The target was the bacterial large ribosomal subunit protein uL29, or possibly one domain of it. The site lay along a helix where exposed methionines and a phenylalanine sat among positively charged side chains.

Target sequence: MLKVKDLLSLGADELKDKATKMKKELMQLRFQSMTGKLERQTAMRETKRDIARILTVIHQKNREKSK

Starting sequence of the 94-residue minibinder: HYAAIKAIHINVRERMAAVTRSEARASGLSPAFVRRKIRETDRAVKENLALGARELGKAGGKAEKEAVLDAATQRLKGLLLDIHEEIVKASLNQ

Predicted structure:
């Protein structure tokens, strides 16, 4: 589980790469669920939450740059 | 087996369309971009299903038919993950 504090230390490009990779992982989990092969049902929820945290930090950094 | 392969492809097509629209709404992607990605998904699903159906017709036994279903499903996954990655990159570059 990602912490917002740790994400704030990453650059914008690093955060975008991390979000891209995690959205790809979420899509892989969705395919596993659709085919009945998803072993851990909480994995999708945990991944969705981590993506939301990354996006929140990206938006926060963008707002701070605009000032 | 044919019913299963078709159901998987239809379900995945619908879910991919929903994901594409959700990403576009959240990120302000153009309607033209969204329509293009949905068309790419529909084409990939149609072609992969046609290939899988032909392979099922050639398969002799249950184990071979199950292998065809699994291969078609993994092929579909790869195709749509590639399209999804393009959508995600476009979303994050807004």
């Amino acid at each position: 589980m990602l912490k917002v504090k740790d994400l704030l230390s990453l650059g914008a490009d690093e955060l975008k790469d991390k979000a891209t990779k995690m959205k790809k992982e979420l899509m892989q989990l969705r395919f596993q669920s659709m085919t009945g092969k998803l072993e851990r049902q909480t994995a999708m929820r945990e991944t969705k939450r981590d993506i939301a945290r990354i996006l929140t930090v990206i938006h926060q950094k963008n707002r701070e740059k605009s000032k | 087996h044919y019913a299963a392969i078709k159901a998987i492809h239809i379900n995945v097509r619908e879910r991919m369309a929903a994901v594409t629209r959700s990403e576009a709404r959240a990120s302000g992607l153009s309607p033209a971009f969204v329509r293009r990605k949905i068309r790419e998904t529909d084409r990939a699903v149609k072609e992969n299903l046609a290939l899988g159906a032909r392979e099922l017709g050639k398969a002799g036994g249950k184990a071979e038919k199950e292998a065809v279903l699994d291969a078609a499903t993994q092929r579909l996954k790869g195709l749509l993950l590639d399209i999804h990655e393009e959508i995600v990159k476009a979303s994050l570059n807004q």

All structures and binding effects described here were computed predictions, and none was an experimental finding.

The binder met the site with its first and third helices. From helix 1, V12, R15 and V19 covered the hydrophobic patch formed by target M27, F31 and M34, while E23 paired with target K23. Helix 3 ran from a salt bridge between binder D70 and target K37 to binder L92, which rested on target A19 and T20.

The first variant carried L80Y, in helix 3, where the leucine had lain against target F31. It was flagged for a predicted loss of affinity relative to the starting design. No reliable bound arrangement emerged, so the tyrosine's contacts were unknown. A larger, stiffer ring with a polar tip may have fitted poorly beside the target's phenylalanine. The starting design remained the running best.

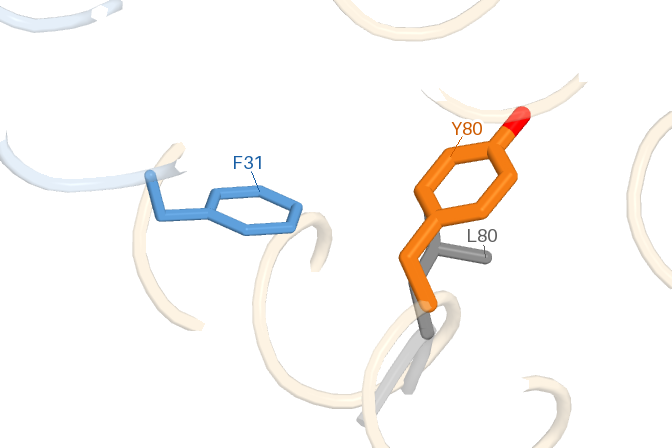
Binder L80Y beside target F31, with the old side chain in gray, the new one in orange and the target residue in blue. Dashes in these pictures mark polar contacts in a single prediction; the text counts only contacts that most of the models share.

N11S and V19I came together in helix 1, where the asparagine had only grazed target M34 and the valine had rested on target M27. Under this pair, predicted binding was essentially unaffected. Binder S11 made no lasting contact, while I19 reached target R30 as well as M27. Either both replacements mattered little or their effects cancelled, and neither was kept.

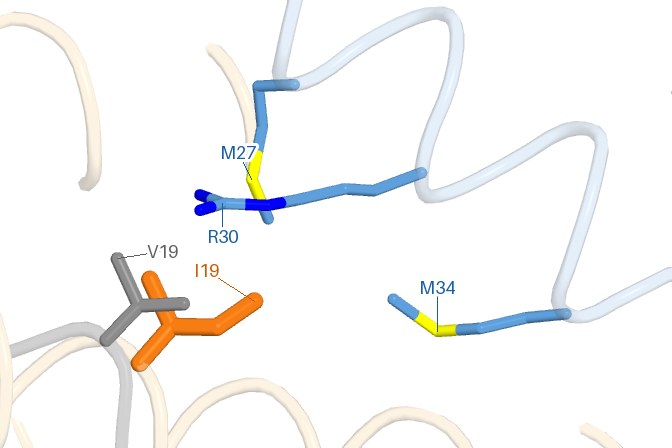
Binder V19I with target M27, R30 and M34.

H84V and L92D changed the far end of helix 3. The histidine had lain across target K23 and M27, and the leucine across target A19 and T20. Predicted affinity for this variant went down, and the binder could not be placed with confidence. Valine probably lacked the histidine's reach, and aspartate would have put a charge on a surface that leucine had covered. Their effects could not be separated, and both were dropped.

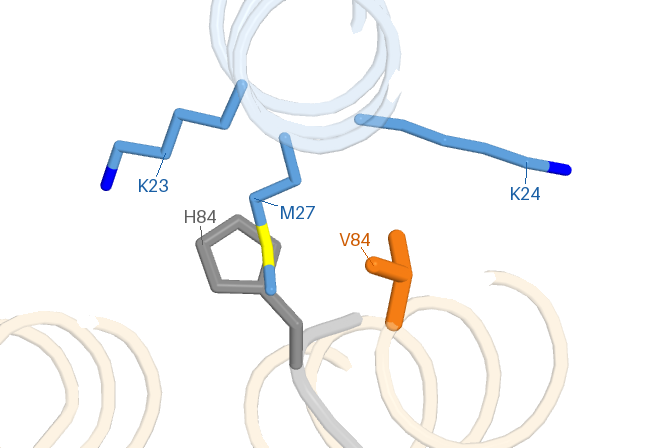
Binder H84V with target K23, K24 and M27.

V45L lay in helix 2, at a valine with no persistent contact with the target. The variant was predicted to be an impaired binder and was set aside. It gave no dependable model of the complex, and the interface contacts did not explain the loss.

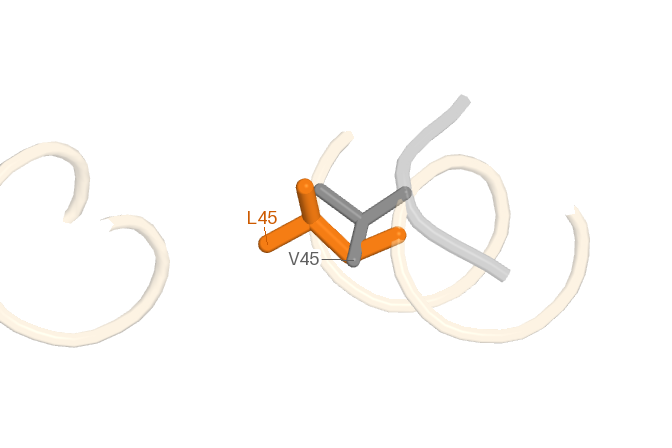
Binder V45L, with no target residue near enough to be drawn.

D70E lengthened the helix 3 aspartate that formed a salt bridge with K37, in a loop of the target. The computed verdict was that binding held about steady. Glutamate made the same bridge, which suggested that the flexible lysine could accommodate an acid of either length. The running best kept D70.

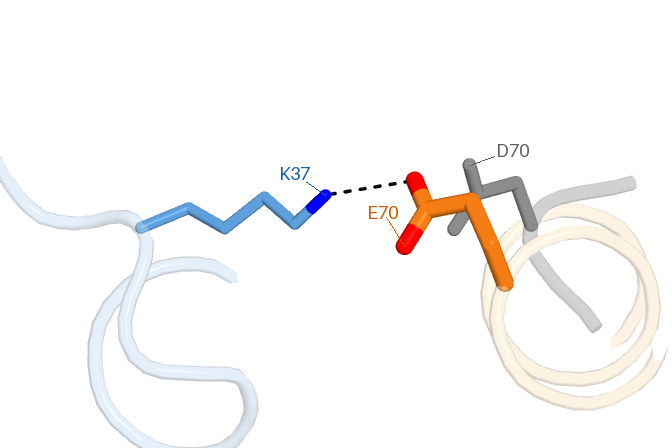
Binder D70E with target K37.

V12T exchanged a methyl group for a hydroxyl on the helix 1 valine that touched target F31 and M34. It was flagged for a large predicted gain in affinity and became the running best. Binder T12 stayed against target F31 but no longer touched M34. Threonine has nearly the same branched shape as valine, so it may have preserved the fit against the ring while better suiting a partly exposed position. No hydrogen bond from it to the target appeared, however, and the contacts alone did not account for so large a gain.

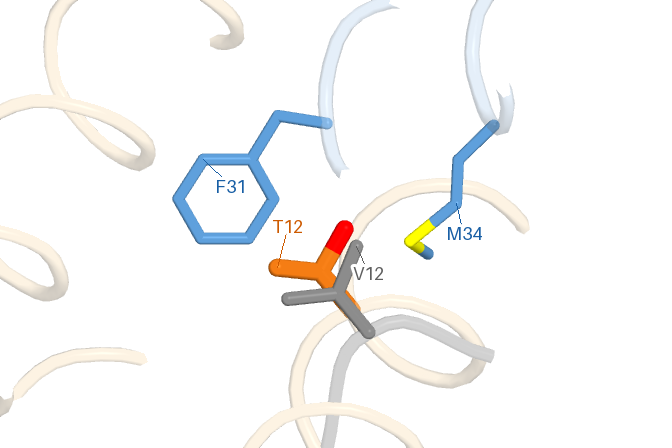
Binder V12T with target F31 and M34.

On this V12T background, L81F replaced the helix 3 leucine nestled among target M27, Q28 and F31. Under L81F, predicted binding was far worse, and no trustworthy placement was found. The leucine sat at the centre of the interface, where a rigid aromatic ring probably could not fit without pushing the helices apart. Binder L81 stayed.

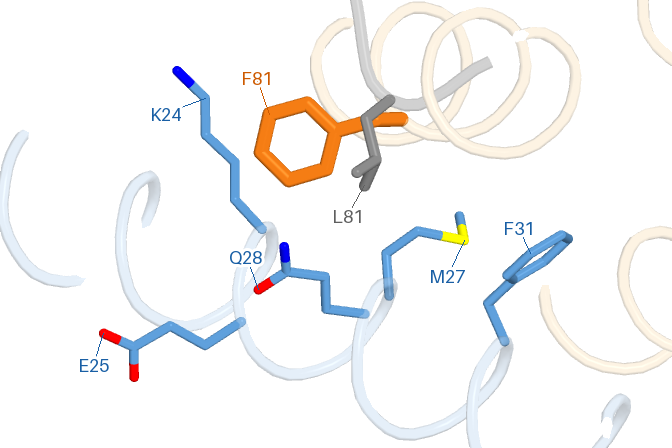
Binder L81F with target K24, E25, M27, Q28 and F31.

E23P and H84M altered two neighbours of target K23: the helix 1 glutamate that paired with its charge, and the helix 3 histidine that lay against it and target M27. Predicted affinity fell steeply, leaving the binding geometry uncertain, and the pair was discarded. Proline removed the acid and, lacking a backbone amide hydrogen, may also have disturbed helix 1. Flexible methionine may have been a poor substitute for a flat ring, though either replacement could have caused the loss.

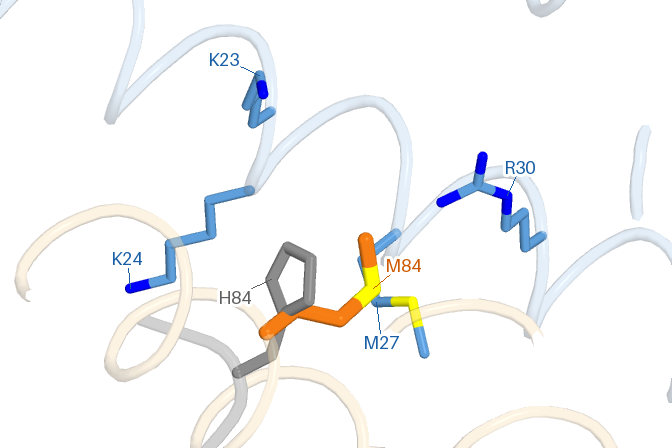
Binder H84M, laid onto the earlier design's pose, with target K23, K24, M27 and R30.

R15V was combined with L81I. Binder R15, in helix 1, had leaned on target M34 while sitting near the like charge of target R30, and binder L81 had contacted target M27, Q28 and F31. The variant was predicted to be a severely impaired binder and was not carried forward. Binder V15 still touched target M34, but I81 traded the leucine's partners for target K24. Elsewhere, binder M16 met target M27, and binder T73 and L76 met target F31. Binder T12 lost target F31, and binder K89 lost the contact it had with target T20 in the running best. The interface seemed to have shifted as a whole, and any relief of charge repulsion was apparently too little to compensate.

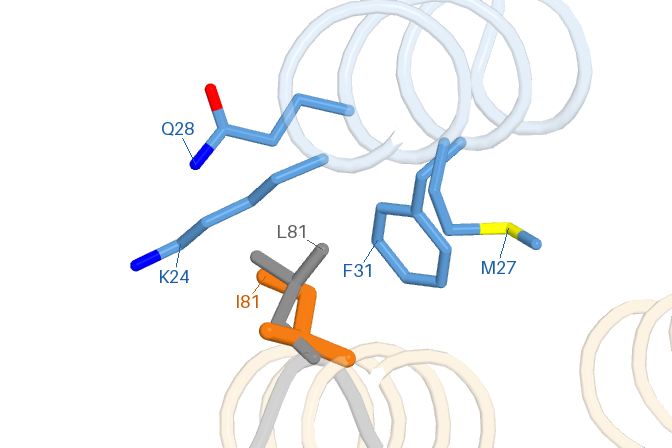
Binder L81I with target K24, M27, Q28 and F31.

V19I then appeared alone, at a valine that in the running best touched target M27 and R30. The computed verdict was greatly worsened binding, with no credible bound arrangement, so the valine stayed. The extra methyl group may have crowded helix 1 against the target. Yet the same replacement had been tolerated alongside N11S in the starting design, so any crowding presumably depended on the residues at binder positions 11 and 12.

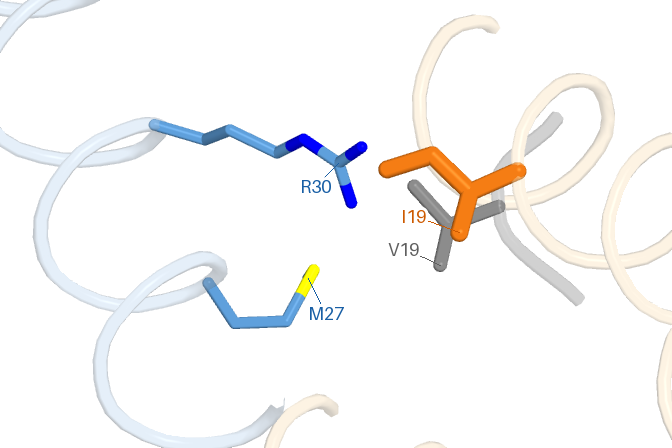
Binder V19I with target M27 and R30.

E23F and L81I replaced the glutamate bridged to target K23 and the leucine seated among target M27, Q28 and F31. The pair was flagged for a large predicted loss of affinity and was rejected. Its contacts could not be assigned reliably. Phenylalanine could not supply the charge pairing, and isoleucine, branching closer to the backbone, may not have filled the leucine's space. Both variants containing L81I had fared badly, although neither isolated it.

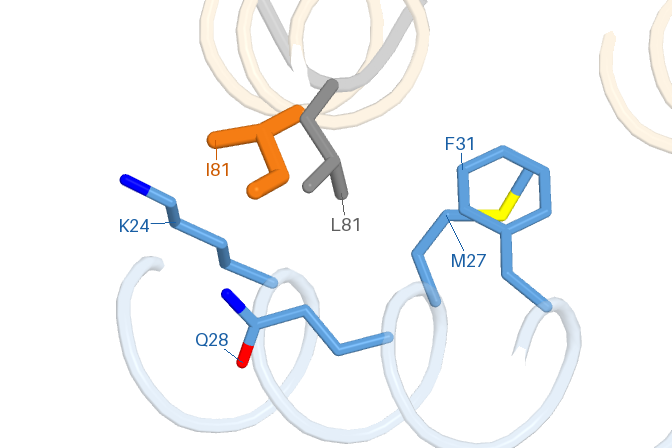
Binder L81I, laid onto the earlier design's pose, with target K24, M27, Q28 and F31.

H84E put an acid in place of the histidine lying on target K23 and M27. Under this single replacement, modelled binding was much worse, and the binder found no well-defined position. A glutamate might have seemed a natural partner for the nearby lysines, but the ring's packing against methionine and the lysine's hydrocarbon stem probably mattered more. That reading also fitted the variants with valine or methionine here. The histidine was retained.

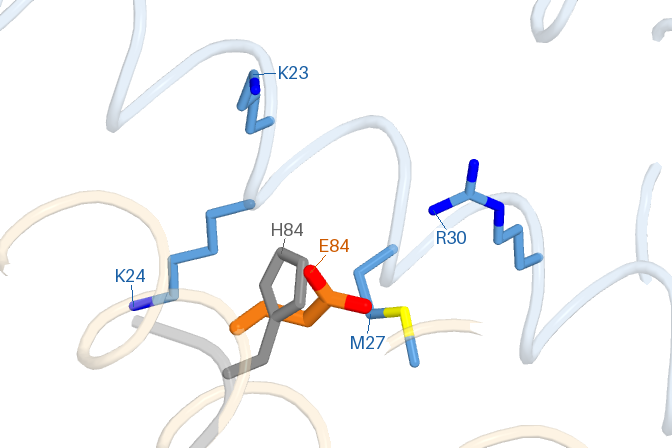
Binder H84E, laid onto the earlier design's pose, with target K23, K24, M27 and R30.

K89R changed the lysine near the end of helix 3 that rested on target T20. Predicted affinity stayed about the same. Arginine touched the same threonine, suggesting that either long, positively charged side chain could serve at this edge. The running best kept its lysine.

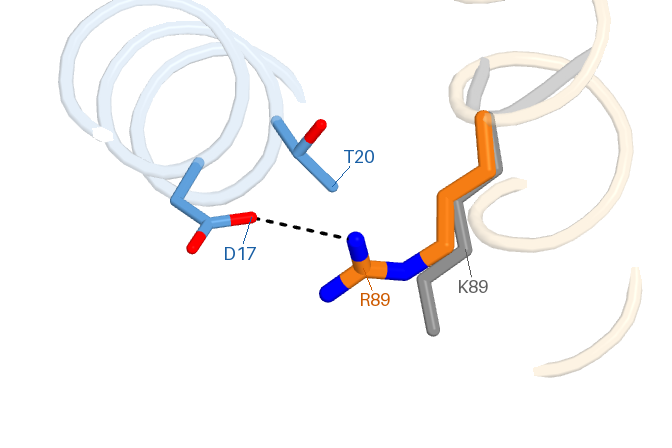
Binder K89R with target D17 and T20.

R15K came with E85N. The arginine had lain on target M34 near R30, while the helix 3 glutamate had only brushed target T20 and K24. The prediction was of a badly impaired binder with no reliable placement, and neither replacement was kept. Lysine may have covered the methionine less well than arginine did, and asparagine gave up a negative charge near a lysine-rich surface. As with R15V, the accompanying replacement left the arginine's own role unresolved.

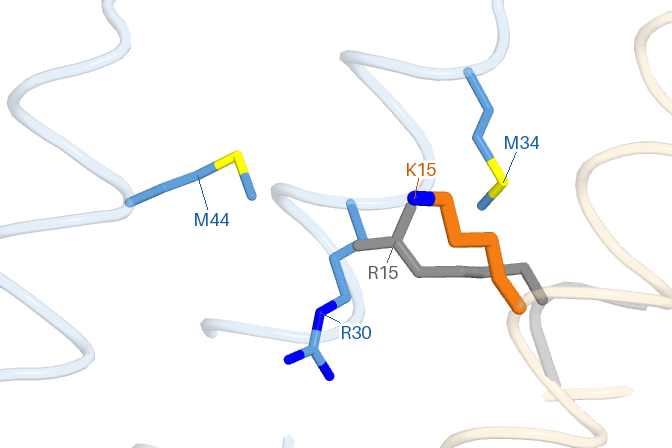
Binder R15K with target R30, M34 and M44.

L92H replaced the leucine covering target A19 and T20 at the tip of helix 3. The computed verdict on binding was a sharp worsening, and the complex could not be modelled with confidence. Together with the earlier variant containing L92D, this suggested that these small target residues needed a hydrophobic partner. Binder L92 was kept.

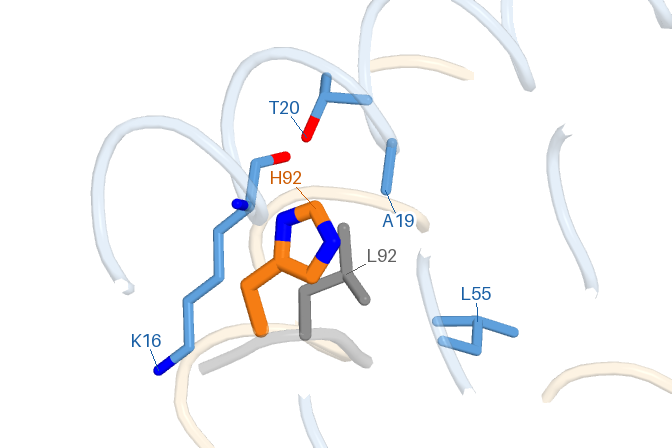
Binder L92H, laid onto the earlier design's pose, with target K16, A19, T20 and L55.

H1S changed the binder's first residue, which lay in a loop and had no regular contact with the target. It was flagged for a predicted gain in affinity and joined V12T in the running best. Serine made no lasting contact either, so the interface offered no explanation. Serine often caps the start of a helix and may have steadied helix 1, but that was conjecture.

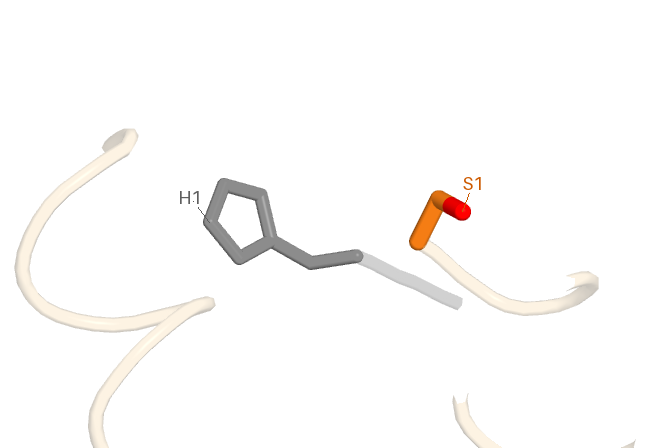
Binder H1S, with no target residue near enough to be drawn.

V45L was then made on the design carrying H1S and V12T, where the helix 2 valine still had no stable target contact. Under V45L, predicted binding was far worse, and the valine stayed. Leucine did not engage the target, yet the interface rearranged. Binder N11 gained target M34, and binder T73 and L76 gained target F31, while binder T12, R15 and V19 lost target F31, M34 and R30, respectively. Losses on both backgrounds suggested that this position influenced how the binder's helices packed together, and thus the surface they presented.

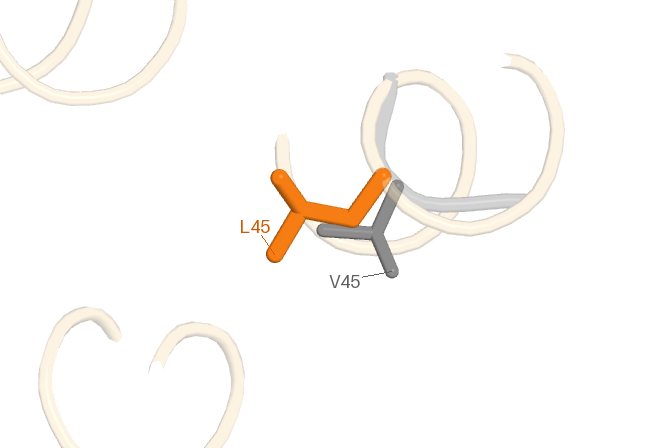
Binder V45L, with no target residue close enough to appear.

S22R and K77M were introduced together. The helix 1 serine had no consistent target contact, and the helix 3 lysine lay against target F31. Predicted affinity went up, and both replacements entered the running best. Binder M77 kept target F31 and also reached T35, while binder R22 sat near the like charge of target R30. Methionine plausibly gave the aromatic ring a long, hydrophobic neighbour without the cost of shielding a charge from water. The arginine's surroundings looked less favorable, though it may have stabilized its own helix, and neither replacement could be credited alone.

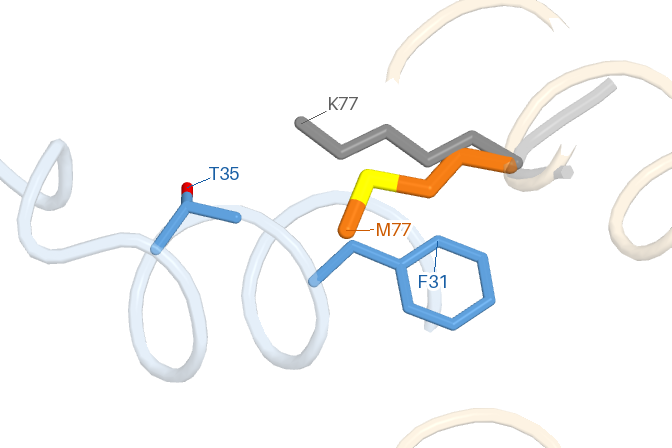
Binder K77M with target F31 and T35.

V19L and A53F enlarged the helix 1 valine touching target M27 and R30 and a helix 2 alanine with no sustained target contact. The variant was predicted to be a much poorer binder and was dropped. Binder L19 kept the same partners and F53 gained none, so the contacts did not explain the result. Added bulk at either position may have strained the packing.

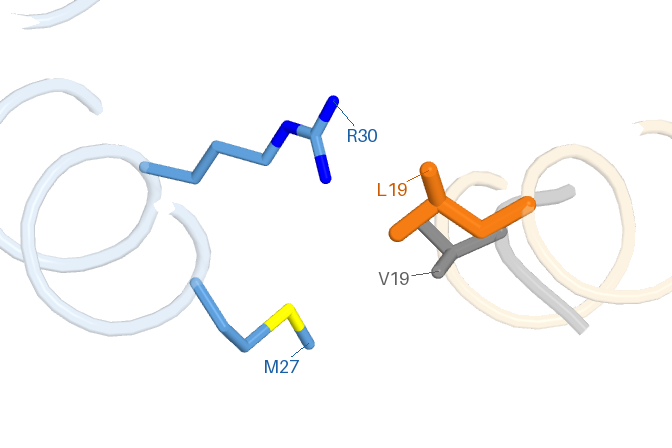
Binder V19L with target M27 and R30.

The best design overall carried H1S, V12T, S22R and K77M. It had a confidently modelled interface and was predicted to bind far better than the starting design.

Final sequence: SYAAIKAIHINTRERMAAVTRREARASGLSPAFVRRKIRETDRAVKENLALGARELGKAGGKAEKEAVLDAATQRLMGLLLDIHEEIVKASLNQ

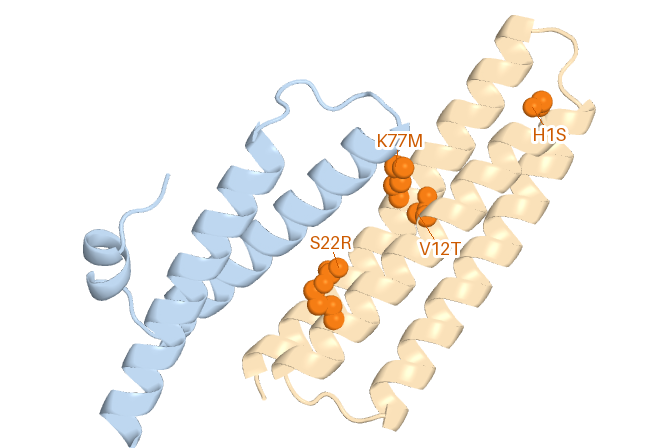
The whole final complex, with the target in pale blue, the binder in pale orange and the side chains that differ from the start as orange spheres.

Against this target, the predictions favored a closely fitted cover over target M27, F31 and M34. The binder supplied it with a small, branched threonine at 12, the clearest single gain, along with valine at 19, leucine at 81 and a long arginine at 15. Methionine at binder position 77 extended the cover to target T35 and was favored in company with arginine at 22. Further along the site, the favored designs kept a histidine ring at 84 over target K23 and M27, an acid at 23 paired with target K23, and a hydrophobic leucine at 92. In the final model, that leucine lay on target K16, A19 and T20 and made a backbone hydrogen bond to K16. Binder V88 also touched target T20 and K23 but was never varied, while positions 70 and 89 accepted replacements that preserved their charge.

The predictions disfavored aromatic rings at binder positions 80 and 81, an acid at 84, a polar residue at 92 and, once T12 was present, extra bulk at 19. Variants that gave up binder R15 or E23 also did poorly, though always with a second replacement. Away from the interface, the predictions favored keeping valine at binder position 45, where even a conservative change to leucine lowered the expected affinity.